Scientist: How does a nanobody grip a surface where lysines and glutamates lie interspersed with hydrophobic side chains? That is the problem at this site on bacterial large ribosomal subunit protein uL24.

Target: MSIPRIKKGDTVAAIAGVNAGKSGKVLQVVPAKGRVLVEGVNLGKKTLRKTQDTPQGGIVEKEKPMALSNVLLYCPECKKGVRTGRAQDGERRTRKCKSCGHAFDS

Starting nanobody: QVQLAETGGGLVQPGGARTLSCAASESISSFYSVGWYRQAPGKPRELVAEINIYDLTHYGDSLKGRFTISRDNAANTVNLQMNNLAPEDTALYYCNAAKRAGPYRQLYWGQGTQVTVSS

Modelled complex:
Amino acid sequence: MSIPRIKKGDTVAAIAGVNAGKSGKVLQVVPAKGRVLVEGVNLGKKTLRKTQDTPQGGIVEKEKPMALSNVLLYCPECKKGVRTGRAQDGERRTRKCKSCGHAFDS
Amino acid sequence: QVQLAETGGGLVQPGGARTLSCAASESISSFYSVGWYRQAPGKPRELVAEINIYDLTHYGDSLKGRFTISRDNAANTVNLQMNNLAPEDTALYYCNAAKRAGPYRQLYWGQGTQVTVSS
């Protein structure tokens, strides 16, 4: 099987919509639905009541799923979302930035 | 109780510069993100800049290039450097911080500091 383009724990940048330019860590990928949750991106508001589990209550935010097609892997060297190539043989398959060659899986 | 305090507001001439600082009642590094929002009279609150624990930054669309956000862990502040200010930058500037609370992000707001750019 090929290495997925986006994995949990990756840093990604949103490339479209009201979230364009925002970056965050991938909290979860839902491959069957083509969706991703990105920490701090695509936030919705929710009001919580005070409980033992949420003692402060009040208005909070939660990441809403967004389309995987709307995110790119964030390259720390280029400081933006980038397209990736697959580096290949050896024991591990890796993803590399097509612009600068940054290795995402080392 | 988390408390955020903004400083650095005031009257500025067009073309001028100003630095806003946000201090927290606890370590600023305990927040997943800290940012600045602004609201002019009769307008909705809008994002100016934010910085997260990974040093990823995001700026409002109309503010790119003139404003810089940074975190100063030694001073326990998040700072907004504003350059080349214009009358349209006149607004109440709020510090905002977020903490991870399970699947949620708990939000905290400061009282705001006024920046007025006179024409």

Colleague: Numbering runs sequentially along each chain, and all mutations are in the binder. The structures are modelled, so every binding effect is a prediction rather than a measurement.

Scientist: Taking the starting design as the incumbent, how does S33R+Y54R alter the interaction?

Colleague: It is predicted to weaken. In CDR1, R33 gains a salt bridge to target E61. In CDR2, R54 trades tyrosine's hydrogen bond to target K25 for a bridge to target E39, placing positive charge beside that lysine. Binder R105 loses its E61 bridge and displaces binder R100 at target E63, so the arginines may be competing.

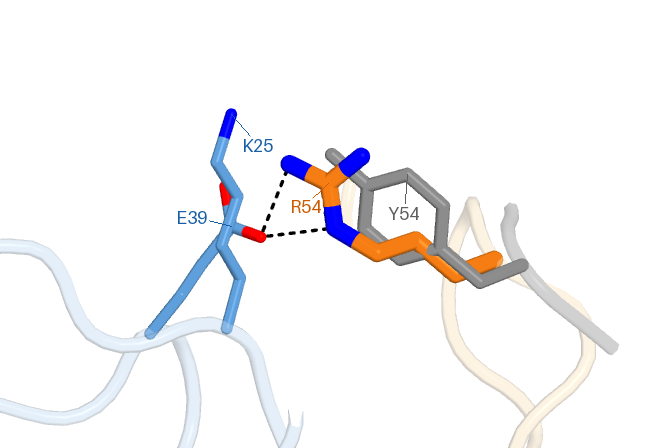
Y54R near target K25 and E39, with the old side chain gray, the new one orange and target residues blue. Each close-up shows one of several predicted models, with close polar atoms joined by dashes; the text counts only contacts that most of the models share.

Scientist: Does R100S+P103R, in CDR3, improve or worsen binding?

Colleague: It worsens predicted binding, and the candidate has no reliable pose. Binder P103 only grazed the target, but R100 bridged target E39 and E63. Serine cannot replace that charge, a plausible cause, though removing proline may also loosen the loop.

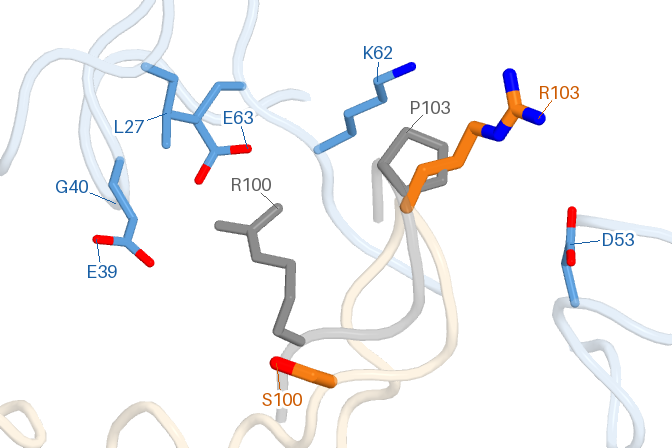
R100S+P103R near target E39, K62 and E63.

Scientist: Is Y32F+Y54H+Y104F expected to increase affinity?

Colleague: No real change is expected, so the incumbent stays. Binder F32 gives up a hydrogen bond to target E39's backbone but adds packing on G40. H54 touches target K25 without hydrogen bonding, and F104 keeps target K46, V60 and K62 while losing L48. The rings may matter more than their hydroxyls.

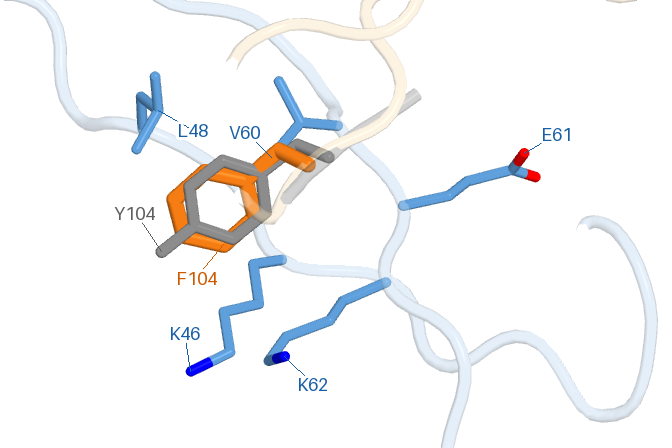
Y104F among target K46, L48, V60 and K62.

Scientist: What does R105L+Q106R do to the interaction?

Colleague: The model has it strengthening, making this the incumbent. Binder L105 gives up the salt bridge to target E61 but keeps the backbone hydrogen bond to it and suits hydrophobic target L43. Where glutamine hardly made contact, R106 lies against target V60 and hydrogen bonds to G57's backbone. Either mutation could be responsible.

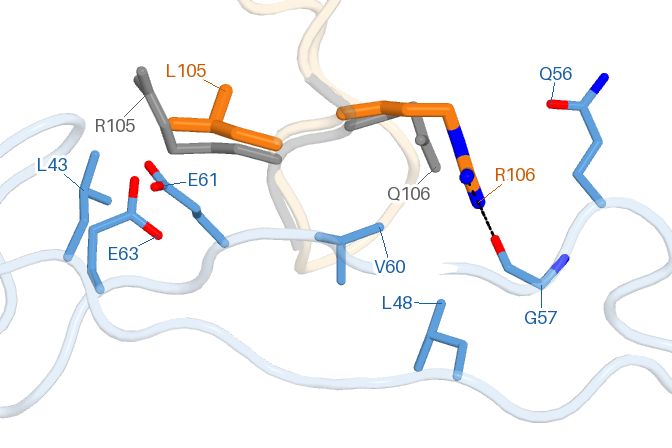
R105L+Q106R beside target L43, G57, V60 and E61.

Scientist: Is binding better or worse with L105R+R106I?

Colleague: Worse, by prediction. Binder R105 regains its bridge to target E61. I106 still meets target V60, but its side chain cannot hydrogen bond to G57. The restored charge apparently fails to compensate.

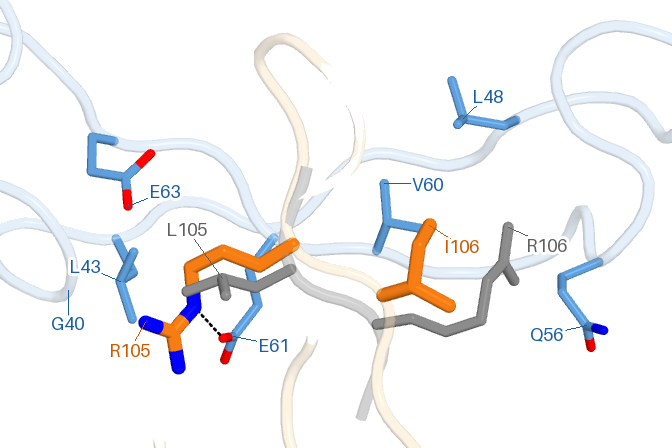
L105R+R106I beside target L43, V60 and E61.

Scientist: Should Y32I+E50D+R106K raise affinity?

Colleague: No, a large decrease is expected, with no dependable pose to explain it. The candidate removes the binder's ring from target E39 and G40 and its guanidinium from G57, either potentially costly. Binder E50, in CDR2, only brushed target K22.

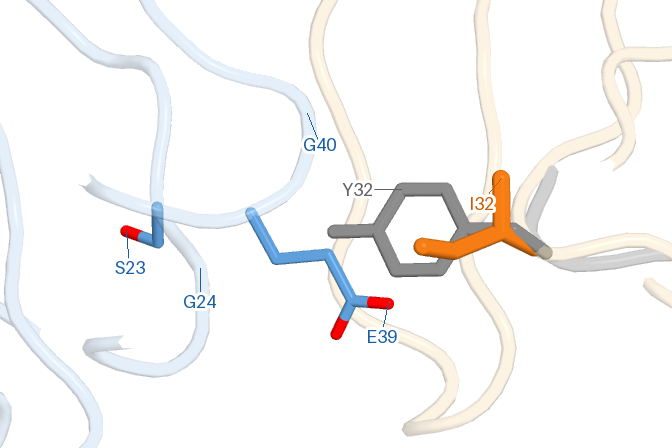
Y32I overlaid on the incumbent's pose, near target E39 and G40.

Scientist: How does Y32K+Y104Q+L107K affect the interaction?

Colleague: It is modelled as weaker, although binder K32 and K107 form salt bridges to target E39 and E61, respectively. K32 loses tyrosine's hydrogen bond and contact with target G40, while Q104 keeps V60 but loses L48 and K62. Exposed ion pairs compete with water and may not repay lost packing.

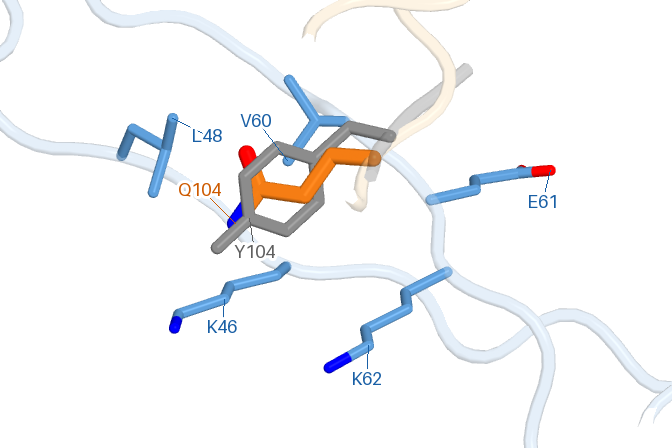
Y104Q near target L48, V60 and K62.

Scientist: Does Y54E+L56K+L105F help or hurt binding?

Colleague: It hurts predicted binding greatly, and the pose is uncertain. Binder Y54 rested on target K25, L56 on S23 and Y74, and L105 on L43. Charges may suit the first two spots poorly, or phenylalanine may crowd the third.

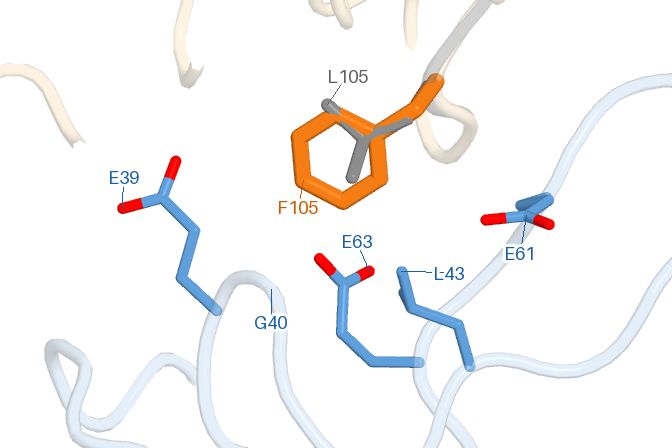
L105F overlaid on the incumbent's pose, near target L43 and E61.

Scientist: Would you expect higher affinity from S33R+L56F+P103K?

Colleague: No, about the same is expected, and the incumbent stands. Binder R33 bridges to target E61, F56 adds target T11 to leucine's contacts, and K103 leans on target K62. Binder H58 loses target G21. That loss, or the adjacent lysines, might offset the gains.

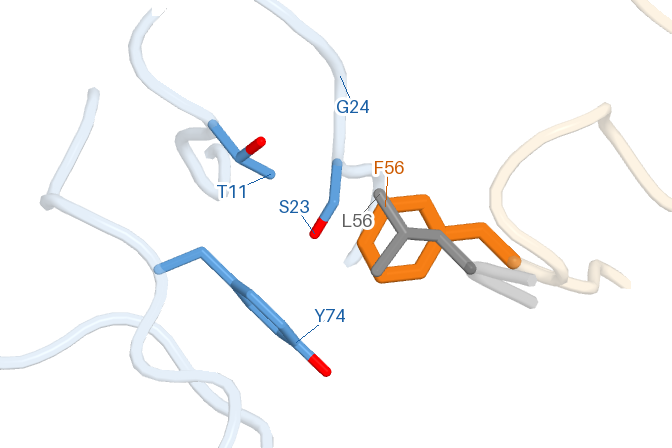
L56F against target T11, S23 and Y74.

Scientist: How does the interaction respond to Y32F+Y54R+A101E?

Colleague: It is predicted to strengthen, giving a new incumbent. Binder F32 covers target E39 and G40 without the hydrogen bond. R54 still lies along target K25, despite their like charges, and bridges to E39. In CDR3, E101 merely grazes target Q56. Y54R featured in a weaker candidate earlier, so its value may depend on the surrounding residues.

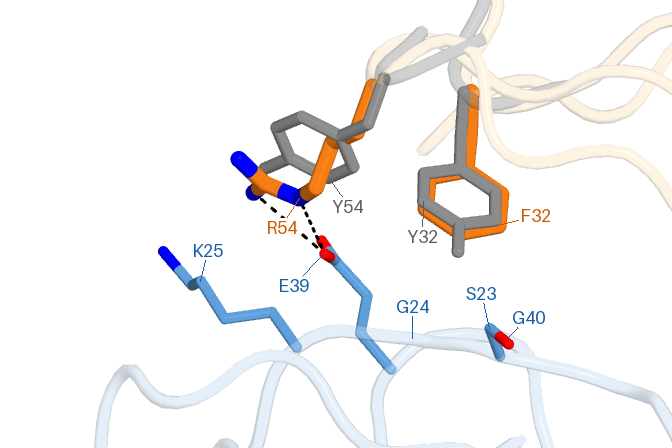
Y32F+Y54R beside target K25, E39 and G40.

Scientist: Does S33R+N52D+L56F improve or worsen binding?

Colleague: It improves computed binding and becomes the incumbent. Binder R33 reaches target E61, where serine had no lasting contact. F56 meets the same target T11, S23 and Y74 that leucine now does, perhaps more snugly. D52, like asparagine, only skims target S23, and binder H58 loses target G21. S33R and L56F appeared together before without benefit, and the contacts don't settle why this differs.

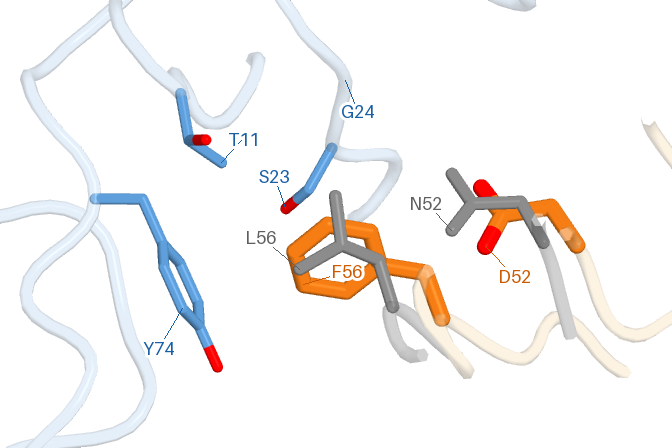
L56F+N52D near target T11, S23 and Y74.

Scientist: Is D52N+H58Y likely to increase affinity?

Colleague: No, little change is predicted, so neither is kept. Binder N52 makes no lasting contact. Y58 retains histidine's packing on target K22 and adds a hydrogen bond to S23's backbone, but binder R100 loses its bridge to target E39. These may cancel.

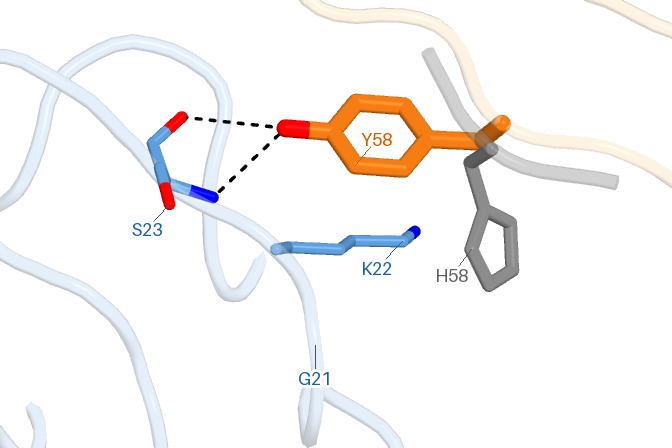
H58Y beside target K22 and S23.

Scientist: How does F32Y+I53K+L105R change the interaction?

Colleague: It is predicted to weaken sharply. Binder Y32 adds a hydrogen bond to target G40's backbone, K53 just reaches target E39, and R105 leaves target L43 for a bridge to E63. Meanwhile binder R54 loses both target K25 and E39, perhaps because positive charges are crowded.

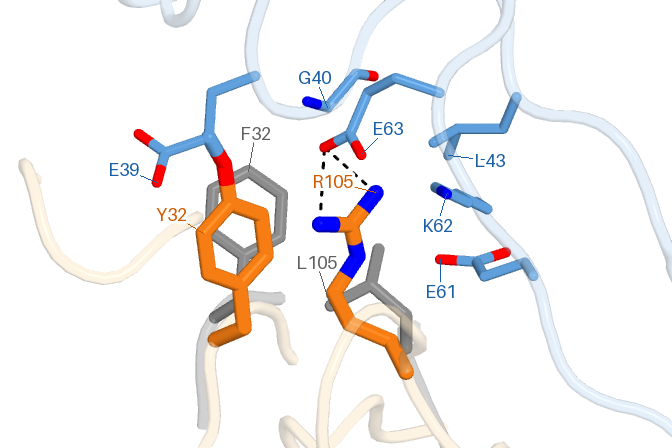
L105R+F32Y near target E39, G40, L43 and E63.

Scientist: Is F32Y+L105V+L107A better or worse for binding?

Colleague: Much worse in the model. Binder Y32 keeps target G40 but loses E39. The shorter V105 retains its backbone hydrogen bond but misses target L43, and A107 no longer reaches target E61. Binder R33 also loses E61, suggesting that the leucines help seat neighboring contacts.

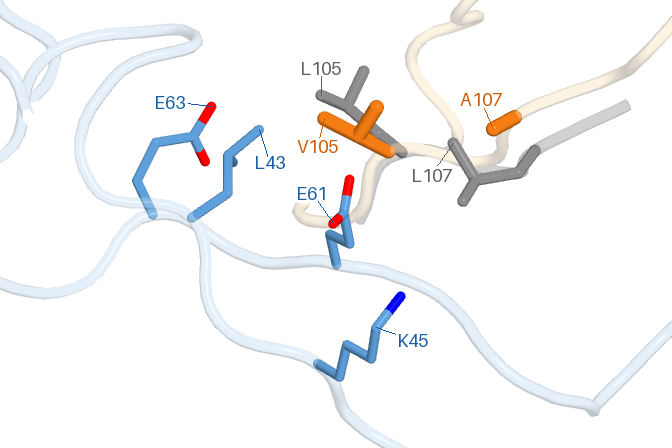
L105V+L107A near target L43 and E61.

Scientist: Should affinity rise with R33S+R54S+F56L?

Colleague: No, a steep fall is expected. The binder's serines lose the bridges to target E61 and E39 and the packing on K25, while L56 retains only target Y74. Together these positions appear to supply substantial grip.

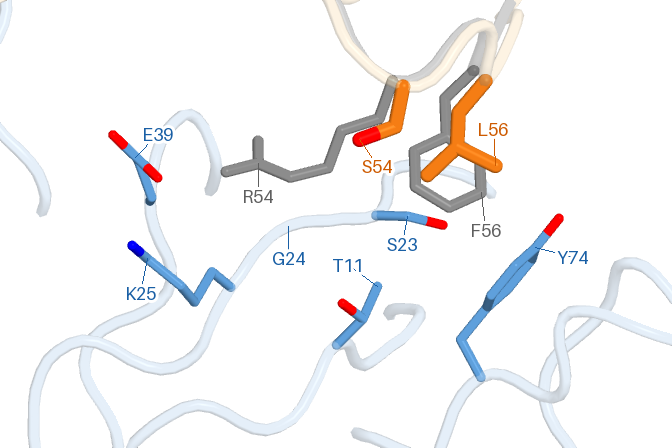
F56L+R54S near target T11, S23, K25, E39 and Y74.

Scientist: What effect does F32V+R54H+P103E have on the interaction?

Colleague: The predicted interaction diminishes. Binder V32 loses target G40, and H54 holds neither target K25 nor E39. E103 gains a salt bridge to target K62, apparently too little compensation.

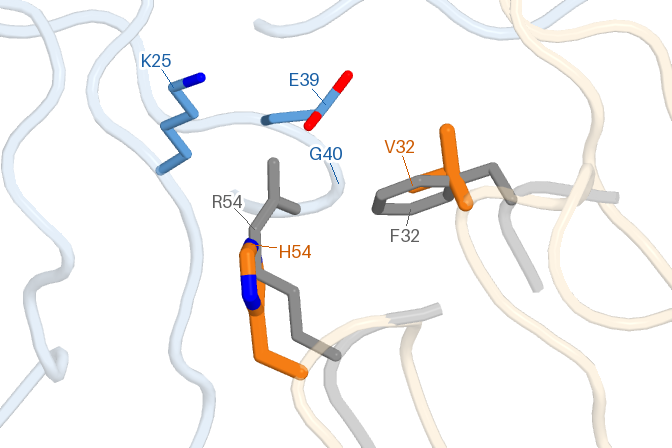
F32V+R54H near target K25, E39 and G40.

Scientist: Which design comes out best overall?

Colleague: The incumbent, carrying Y32F+S33R+N52D+Y54R+L56F+A101E+R105L+Q106R. Its predicted binding is far better than the starting design's, and its interface is modelled with confidence.

Final nanobody: QVQLAETGGGLVQPGGARTLSCAASESISSFFRVGWYRQAPGKPRELVAEIDIRDFTHYGDSLKGRFTISRDNAANTVNLQMNNLAPEDTALYYCNAAKREGPYLRLYWGQGTQVTVSS

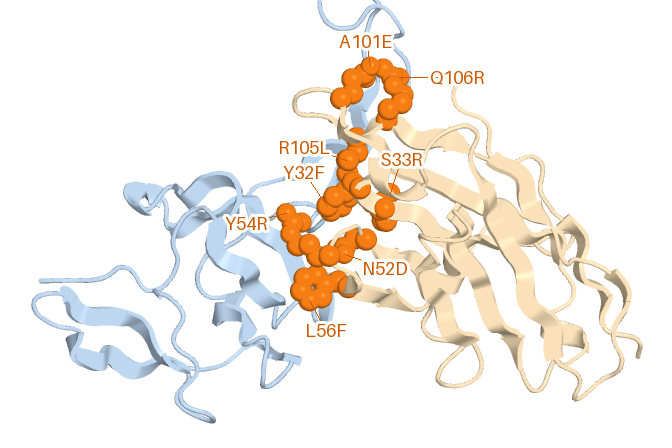
The final complex, with the target pale blue, the binder pale orange and side chains differing from the start as orange spheres.

Scientist: What does this target want from a binder?

Colleague: The predictions favor well-placed arginines amid broad packing. Binder R33 pairs with target E61, R54 with E39, and R100 with E39 and E63, while R106 reaches target G57's backbone. Rings suit binder position 32 over target E39 and G40, 56 against T11, S23 and Y74, 58 against K22, and 104 across K46, L48, V60 and K62. Leucine suits binder 105, against target L43 and backbone-bonded to E61, and 107, against E61.

They disfavor shrinking these side chains, crowding in more positive charge, or trading packing for salt bridges. Because the mutations came in groups, the evidence supports the combination more firmly than any single residue.